The target is the leishmanolysin-like peptidase of Pleuronectoidei.

Target sequence: MTSLPALRLWVGTLVVMLVAEPPGALQKCIFDEVQAQVRVVRAARINPHSPPDEPTPAPLTGPRHQRSSLGEMTPSAPASPQPIRIHTWIPRESDHLSDAEKGRLEAAVEEAVRVVSSLLSVNRVVGPLLLSRDVNKYCKFVWSNSRTSNYNRCGRANNNYRNETCLDVTIPDQHLSGCDIYPEPDSPLRTVLRPEGAGLPDTDFLLYLHTQSTDKCRAEPSVLAYAAHCQTDTQGRPVAGVVVICRDRLSEAAYNHQATVQTVIHELFHRSGLL

Starting minibinder sequence: GDEARDGVIVTEEQKKEIIHAANLVVNLAKQFDSDKARVVIAKGEELIADPTHKNARIVLKAQKDHIADLKDNGQDSGKVEELYGYLKFIKDDL

Predicted starting complex, target first:
């Protein structure tokens, strides 16, 4: 057995190459098209060690720690990367699944997640994973002068703000950070627009499992699934996404377990950018 | 030149937004000692008293002159520029 660091690098590189090669040009075109349509939300940098020209945000409501769960570097000695922790979630939009369809979906995705987690290591999220709210959705005006205390904070709420989405999936509030409004550029006065959710403990990537008979599913019978990521940390690592499983491929007559597992593995490597 | 929009009807909620922005503009301008800042204060107080599209446009013009004056004197105009952008945003949303 090679040394542990060399083996992990070698195996990760080899598996990515093997997983990435077999798909036809059609599957790659669909993935690129879908991801291009997605507005990716990047975590805001909230760190007391931020450059001097970035305002430190007001303390978060409640007794919570710093928001380091989305890629903030700690001042301690660098941690070694560890196996990625992928949490799966079936959104309410997929609550129409039969118990059999749900069982097949969960079995295939669980197997795919085990494979990916055995092959990929990341700098783990500290504390619960919290997804970001898109300032361009909840905010009409952002303070843009770096000399103000509330630089990059929202000054005026979008009164039509509803929720965050990833493709057709509504992200539950419990998975989302809070957002605040700072009506003055240099005052700590704020209004809570949305409270912070509990987040997801022990999670580095959140995967929504959506099922639907989409136009892509109907137009391309050979496509079993497709995916996109919607959220990244401050360093650009994807932290949440959705896989859309074409629902008719989950029926007893159509279901192919090994093909489904392989497709989900491919989507996790290709769209997640985990490598 | 957006004088054509000076007749726009301003709702009570929009008036509150204008007055909020105008108070920020006036309070910042009071931190300066110049003739251009005094014009911003005077026009800003008129806007607080009568929150209309026309009065917001007049304040924006005064702020533009104040910004130019600050730059001509080598003074930092960044905070005035930010509140110019904010008031302009409010006016354009009318």
């Amino acid at each position: 057995m090679t040394s542990l660091p060399a083996l992990r690098l070698w195996v990760g590189t080899l598996v990515v190459m093997l997983v990435a090669e077999p798909p036809g040009a059609l599957q790659k075109c669909i993935f690129d098209e879908v991801q291009a349509q997605v507005r990716v939300v990047r975590a805001a940098r909230i760190n007391p060690h931020s450059p001097p020209d970035e305002p430190t945000p007001a303390p978060l409501t409640g007794p919570r720690h710093q928001r380091s769960s989305l890629g903030e570097m700690t001042p301690s000695a660098p941690a070694s990367p560890q196996p990625i922790r992928i949490h799966t979630w079936i959104p309410r939009e997929s609550d129409h699944l039969s118990d059999a369809e749900k069982g097949r979906l969960e079995a295939a995705v669980e197997e795919a997640v085990r494979v990916v987690s055995s092959l990929l290591s990341v700098n783990r999220v500290v504390g619960p994973l919290l997804l970001s709210r898109d300032v361009n959705k909840y905010c009409k005006f952002v303070w843009s002068n770096s000399r103000t205390s509330n630089y990059n904070r929202c000054g005026r709420a979008n009164n039509n703000y509803r929720n965050e989405t990833c493709l057709d999936v509504t992200i539950p509030d419990q998975h989302l950070s809070g957002c605040d409004i700072y009506p003055e550029p240099d005052s700590p006065l704020r209004t809570v627009l949305r409270p912070e959710g509990a987040g997801l403990p022990d999670t580095d990537f959140l995967l929504y499992l959506h099922t639907q008979s989409t136009d892509k599913c109907r137009a391309e019978p050979s496509v079993l699934a497709y995916a996109a990521h919607c959220q990244t940390d401050t360093q650009g690592r994807p932290v949440a996404g959705v896989v859309v499983i074409c629902r008719d491929r989950l029926s007893e007559a159509a279901y192919n377990h090994q093909a489904t597992v392989q497709t989900v593995i491919h989507e996790l490597f290709h769209r997640s950018g985990l490598l | 030149g957006d004088e054509a929009r000076d007749g726009v009807i301003v709702t009570e909620e929009q008036k509150k937004e204008i007055i909020h922005a105008a108070n920020l503009v006036v309070n910042l301008a009071k931190q300066f000692d110049s003739d251009k800042a005094r014009v911003v204060i005077a026009k800003g107080e008129e806007l607080i008293a009568d929150p209309t599209h026309k009065n917001a446009r007049i304040v924006l013009k005064a702020q533009k002159d104040h910004i130019a004056d600050l730059k001509d004197n080598g003074q930092d105009s960044g905070k005035v520029e930010e509140l110019y952008g904010y008031l302009k945003f409010i006016k354009d949303d009318l």

Every structure and effect described here comes from computational prediction, and no binding has been measured.

The first variant, L24I, is predicted to bind worse than the starting design. Leu24, on helix 2 of the binder, rests against Glu184 and Pro185 in a target loop. With isoleucine there, the binder can no longer be placed on the target with confidence. The two side chains are equal in size and similarly hydrophobic, so the difference probably lies in shape: isoleucine branches next to the backbone, and may not reach the loop as leucine does. The starting design remains the current lead.

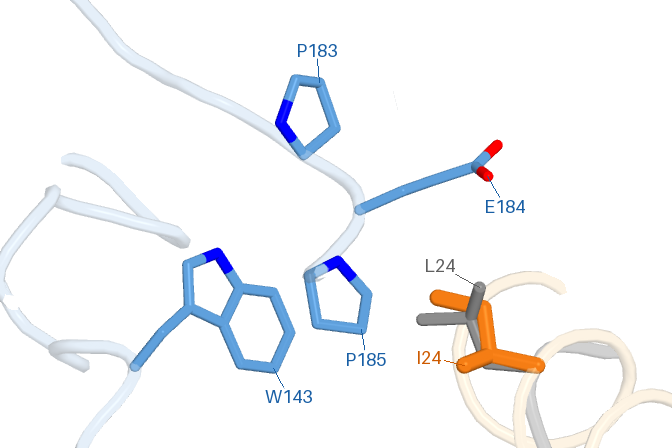
L24I near target Trp143, Pro183, Glu184 and Pro185, with the old side chain in gray, the new one in orange and target residues in blue. Here and below, any dashes link polar atoms that lie close in one sampled model; the description keeps to bonds found in a majority of the models.

E82M is expected to reduce affinity. Glu82, on binder helix 5, lies along the target loop formed by Trp143, Ser144 and Asn145, hydrogen bonding to the backbone of Ser144 and Asn145 and to the Ser144 side chain. Methionine has a similar reach but cannot replace a carboxylate as an acceptor for backbone NH groups. The variant has no well-defined binding mode, which suggests that those hydrogen bonds help hold the binder at this site.

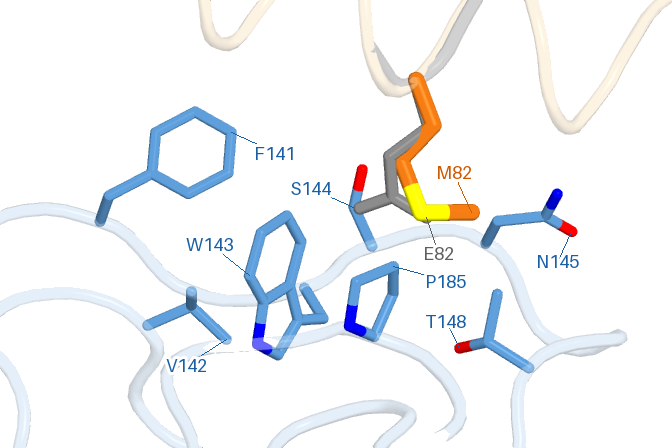
E82M overlaid on the earlier design's pose, beside target Phe141, Trp143, Ser144 and Asn145.

Y86K also ranks lower than the current lead. One turn further along helix 5, the binder's Tyr86 contacts target Phe141, Trp143 and Arg156. Lysine takes away a flat ring that suits the two aromatic neighbors and brings a positive charge close to the arginine. Either effect could explain why the position of the binder becomes uncertain, and the substitution is dropped.

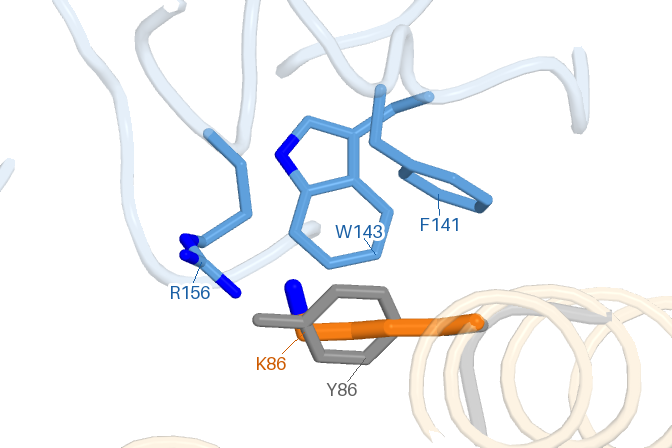
Y86K overlaid on the earlier design's pose, with target Phe141, Trp143 and Arg156.

With E82V, the ranking is about unchanged. The binder sits differently, however: where Glu82 bonds to the Ser144 and Asn145 loop, Val82 touches a hydrophobic patch made of target Val115, Leu119 and Ile265. A small nonpolar side chain suits that patch and cannot make the glutamate's hydrogen bonds. The similar ranking therefore belongs to another arrangement of the complex and does not show that valine can do the job of glutamate. The current lead keeps Glu82.

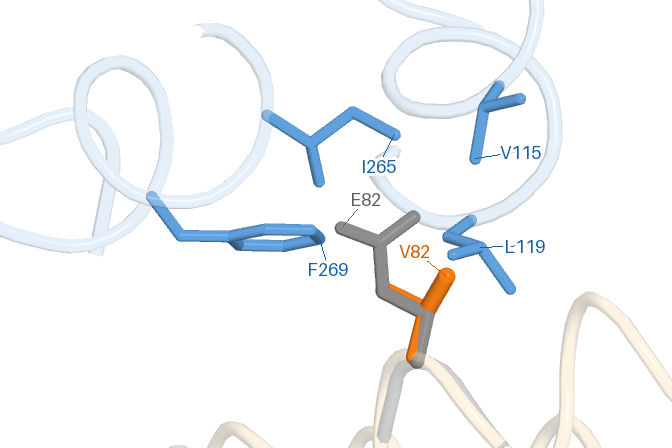
E82V with the earlier binder superimposed on the variant, near target Val115, Leu119, Ile265 and Phe269.

E17K is predicted to bind much worse. Glu17, on binder helix 2, forms a salt bridge with Arg156 on a target strand. Reversing the charge removes that attraction and would set a lysine against the arginine, with target Lys140 also nearby. The prediction no longer settles on a placement for the binder, plausibly because this positive part of the target repels the new side chain. Glu17 stays.

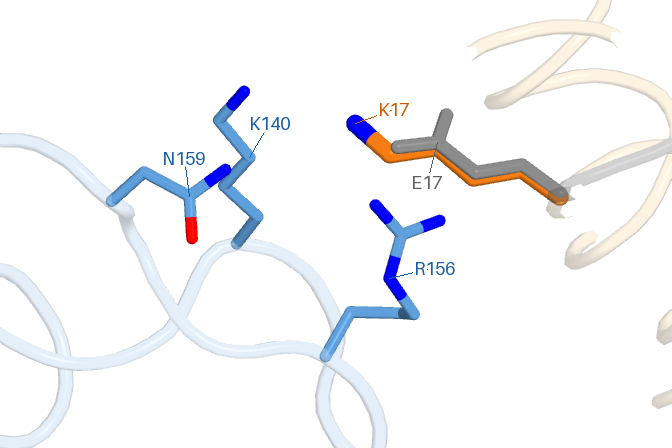
E17K overlaid on the earlier design's pose, near target Lys140, Arg156 and Asn159.

Y86F is expected to enhance affinity, and it becomes the current lead. The binder's Phe86 touches the same target residues as the tyrosine: Phe141, Trp143 and Arg156. The contacts alone thus do not explain the gain. One possibility is that the tyrosine hydroxyl, which has no hydrogen bond to the target, is costly to bury among aromatic side chains. Taken with Y86K, the result suggests that this position needs the ring and does better without a polar tip.

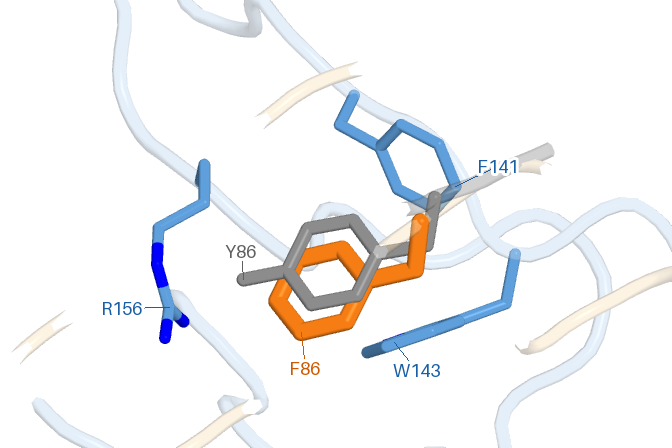
Y86F among target Phe141, Trp143 and Arg156.

K79R, made on top of Y86F, ranks higher and is carried forward. Lys79, on binder helix 5, forms a salt bridge with target Asp186, and Arg79 preserves it. Arginine's broad guanidinium group offers more ways to hydrogen bond than lysine's amine, which may suit this site between loops; in the new lead it also bonds to the backbone of target Arg147. The gain comes despite small losses elsewhere, as binder His20 gives up its hydrogen bond to the backbone of target Pro183, and binder Glu82 no longer lies closely against target Ser144.

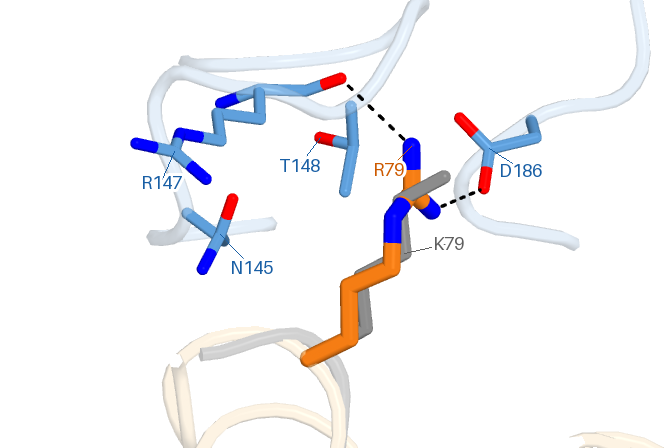
K79R with target Asn145, Arg147, Thr148 and Asp186.

E13A leaves predicted binding essentially where it was. Position 13 is on binder helix 2, a turn before Glu17, but neither glutamate nor alanine makes a lasting contact with the target. Alanine is generally comfortable in a helix, and there is no interaction across the interface for it to lose. The substitution is not retained.

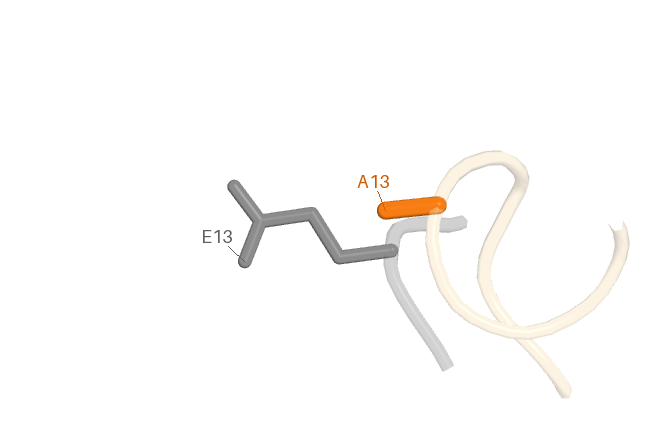
E13A on the binder, with no target residue close enough to draw.

For D76I, a large drop in affinity is expected. Asp76 sits in the binder loop leading into helix 5 and forms a salt bridge with target Arg147. Isoleucine cannot pair with that charge, and the variant has no reliable docked position. Loss of the salt bridge is the simplest explanation, although a bulky, branched residue could also disturb the loop where helix 5 begins. The current lead keeps its aspartate.

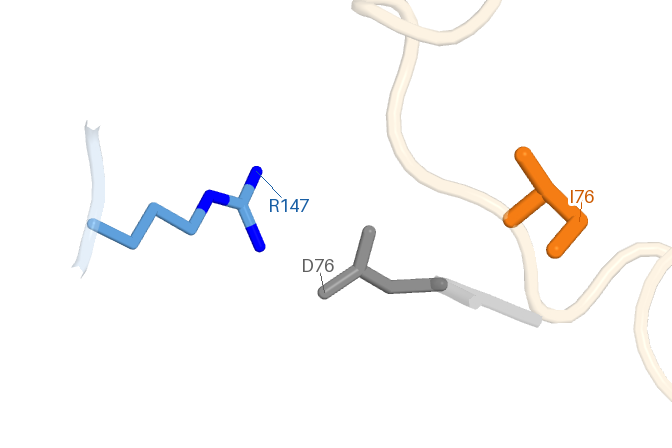
D76I overlaid on the earlier design's pose, next to target Arg147.

The F89S variant is predicted to bind better and takes over as the current lead. In the preceding lead, Phe89 on binder helix 5 lies against target Lys140, Phe141 and Arg156. The much smaller Ser89 keeps the contact with Phe141 and hydrogen bonds to Arg156 through its backbone.

The surrounding contacts rearrange as well. Binder Leu83 now touches target Trp143, binder Ile90 meets target Arg156, and binder His20 regains its hydrogen bond to the backbone of target Pro183. Meanwhile Arg156 loses a hydrogen bond from His20 and its contact with Phe86. A reasonable inference is that the bulky ring was getting in the way, and that removing it lets helix 5 and the arginine settle against each other. A large side chain can touch several target residues without being the best fit.

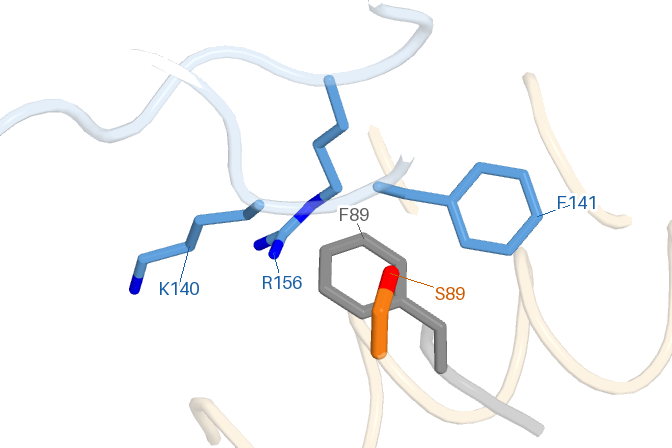
F89S beside target Lys140, Phe141 and Arg156.

I90L ranks about level with the current lead. On binder helix 5, Leu90 leans on target Arg156 just as Ile90 does, so this contact seems less sensitive to branching than the one at position 24. The salt bridge from binder Glu17 to Arg156 disappears without an evident penalty. That hints that the damage from E17K owes more to the added positive charge than to the missing bridge. Ile90 is kept.

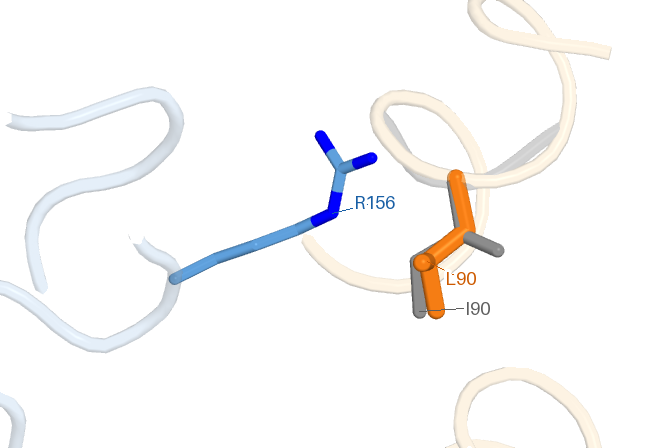
I90L next to target Arg156.

T52S has no appreciable effect on predicted affinity. The substitution removes a methyl group in a binder loop, and neither side chain engages the target consistently. Binder Glu17 gains some close contact with target Arg156, but this is away from the substitution and brings no benefit in the ranking. The current lead is unchanged.

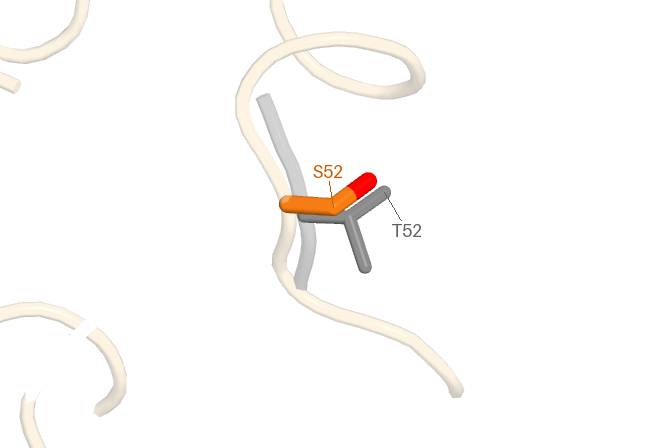
T52S on the binder, with no target residue within drawing range.

At the neighboring position, H53R is likewise predicted to bind about as well as the current lead. His53 belongs to binder helix 4 and has no stable contact with the target, and the longer, positively charged arginine finds none either. Added charge appears to matter little where it has no partner, and the substitution is set aside.

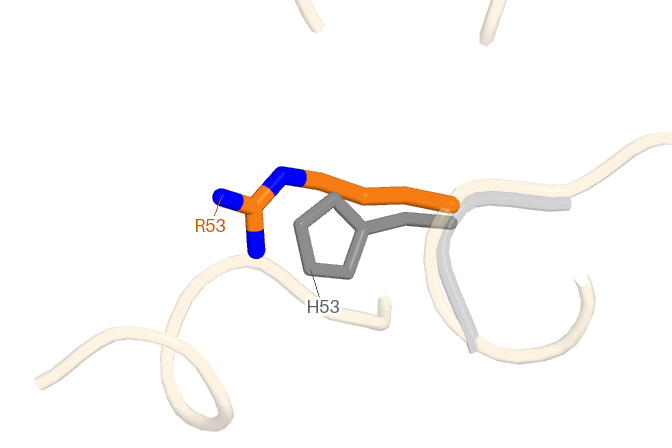
H53R on the binder, with no target residue near enough to show.

E82F ranks far lower. In the current lead, binder Glu82 lies against target Trp143, Asn145 and Thr148, and hydrogen bonds to Thr148 and to the backbone of Ser144 and Asn145. Phenylalanine might seem a good neighbor for the tryptophan, but it is bulky and can make none of those bonds. As with methionine, the binder's placement becomes unreliable, again pointing to a need for the carboxylate at this loop.

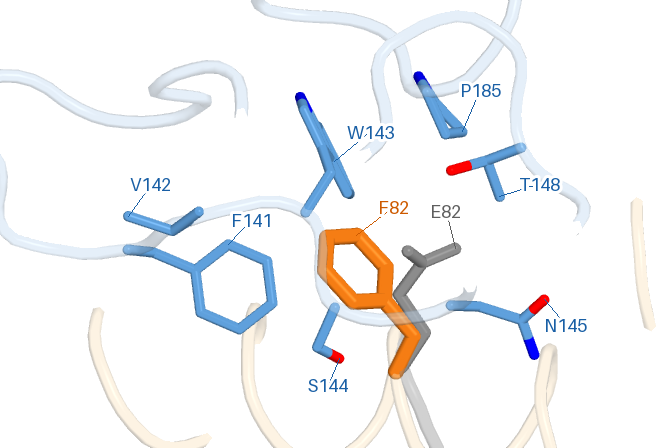
E82F overlaid on the earlier design's pose, beside target Trp143, Ser144, Asn145 and Thr148.

E82H, too, is expected to reduce affinity sharply. The binder shifts, and His82 touches target Val115 and hydrogen bonds to target Gln262 in place of the glutamate's loop contacts. Binder Leu24 loses target Pro185, while binder Arg79 loses both its salt bridge to target Asp186 and its bond to the backbone of target Arg147. Polarity alone is apparently not enough, since the histidine ring has neither the charge nor the geometry of a carboxylate. None of the replacements tried for Glu82 preserves a well-defined fit at the original site, and the glutamate stays.

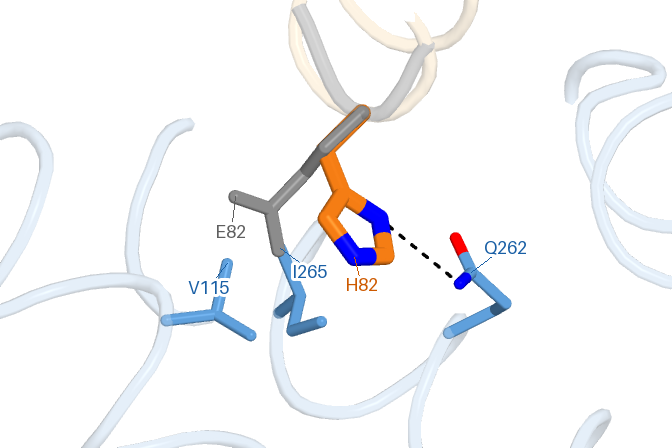
E82H with the earlier binder superimposed on the variant, near target Val115, Gln262 and Ile265.

G85N makes little difference to the ranking. Gly85, on binder helix 5, only grazes target Phe141, whereas Asn85 has a side chain to lay against the ring. Binder Leu24 also picks up a contact with target Glu184, but binder Arg79 loses its hydrogen bond to the backbone of target Arg147. These changes may offset one another, and a polar amide probably gains little from a nonpolar ring. The variant is not adopted.

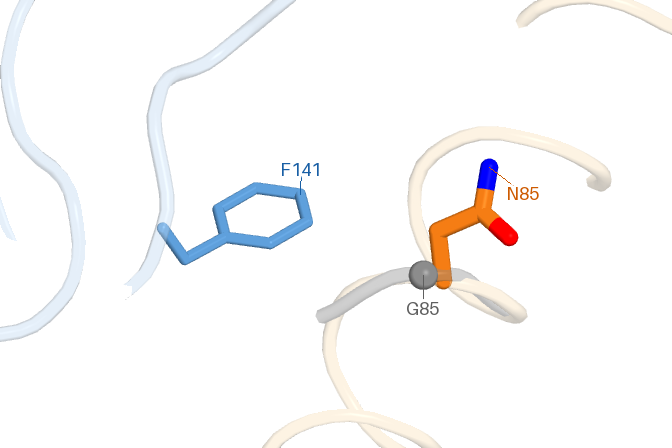
G85N next to target Phe141.

Predicted binding for G78Y is also close to that of the current lead. Gly78, near the start of binder helix 5, hydrogen bonds through its backbone to target Asn145. Tyr78 instead rests its ring against Asn145 and Arg147. Binder Leu24 trades target Pro185 for Glu184, and binder Arg79 loses its bonds to target Asp186 and the Arg147 backbone. The new ring contacts may compensate for the lost polar ones, but there is no net advantage, so Gly78 remains.

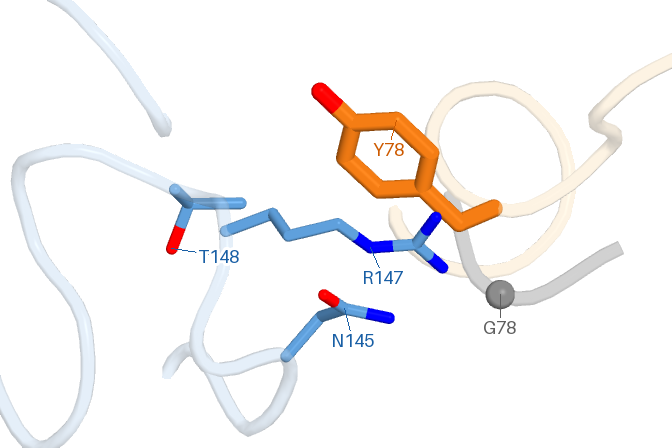
G78Y with target Asn145, Arg147 and Thr148.

The best design overall is K79R+Y86F+F89S, with all three substitutions on helix 5. It is predicted to bind far better than the starting design, and its interface is modelled with confidence.

Final sequence: GDEARDGVIVTEEQKKEIIHAANLVVNLAKQFDSDKARVVIAKGEELIADPTHKNARIVLKAQKDHIADLKDNGQDSGRVEELYGFLKSIKDDL

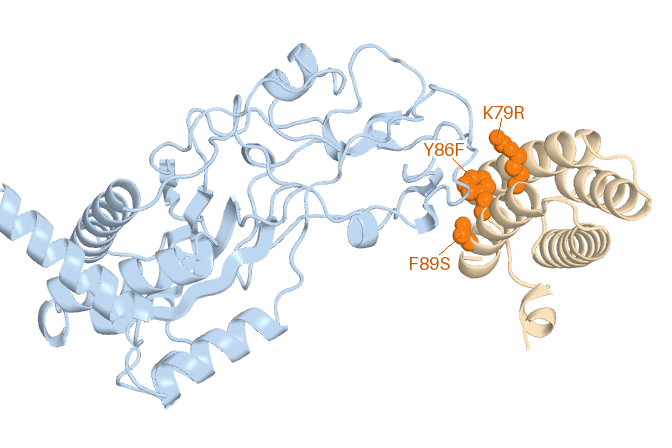
The whole final complex, with the target in pale blue, the binder in pale orange and the side chains that differ from the start as orange spheres.

The predictions favor a binder that sets helix 5 against target Phe141 and Trp143 and surrounds that aromatic patch with matched polar contacts. At the center, binder position 86 does best with phenylalanine, supported by Leu83, and position 82 needs glutamate to hydrogen bond to the loop from Ser144 to Thr148. At position 89, a small serine is preferred to phenylalanine, while either isoleucine or leucine serves at 90. On helix 2, leucine is favored at 24 against target Pro185, with His20 meeting target Pro183.

Around the edge, the favored binder charges complement the target's: Asp76 for Arg147, Arg79 for Asp186, and Glu17 for Arg156. Asp93, which was never varied, also pairs with target Lys140 and Arg156 in the final design. The predictions argue against lysine at 17 or 86 near Arg156, isoleucine at 24 or 76, and replacing Glu82. Positions 78 and 85 accept the larger side chains tried without benefit, and the substitutions at 13, 52 and 53, which do not engage the target, offer no predicted gain.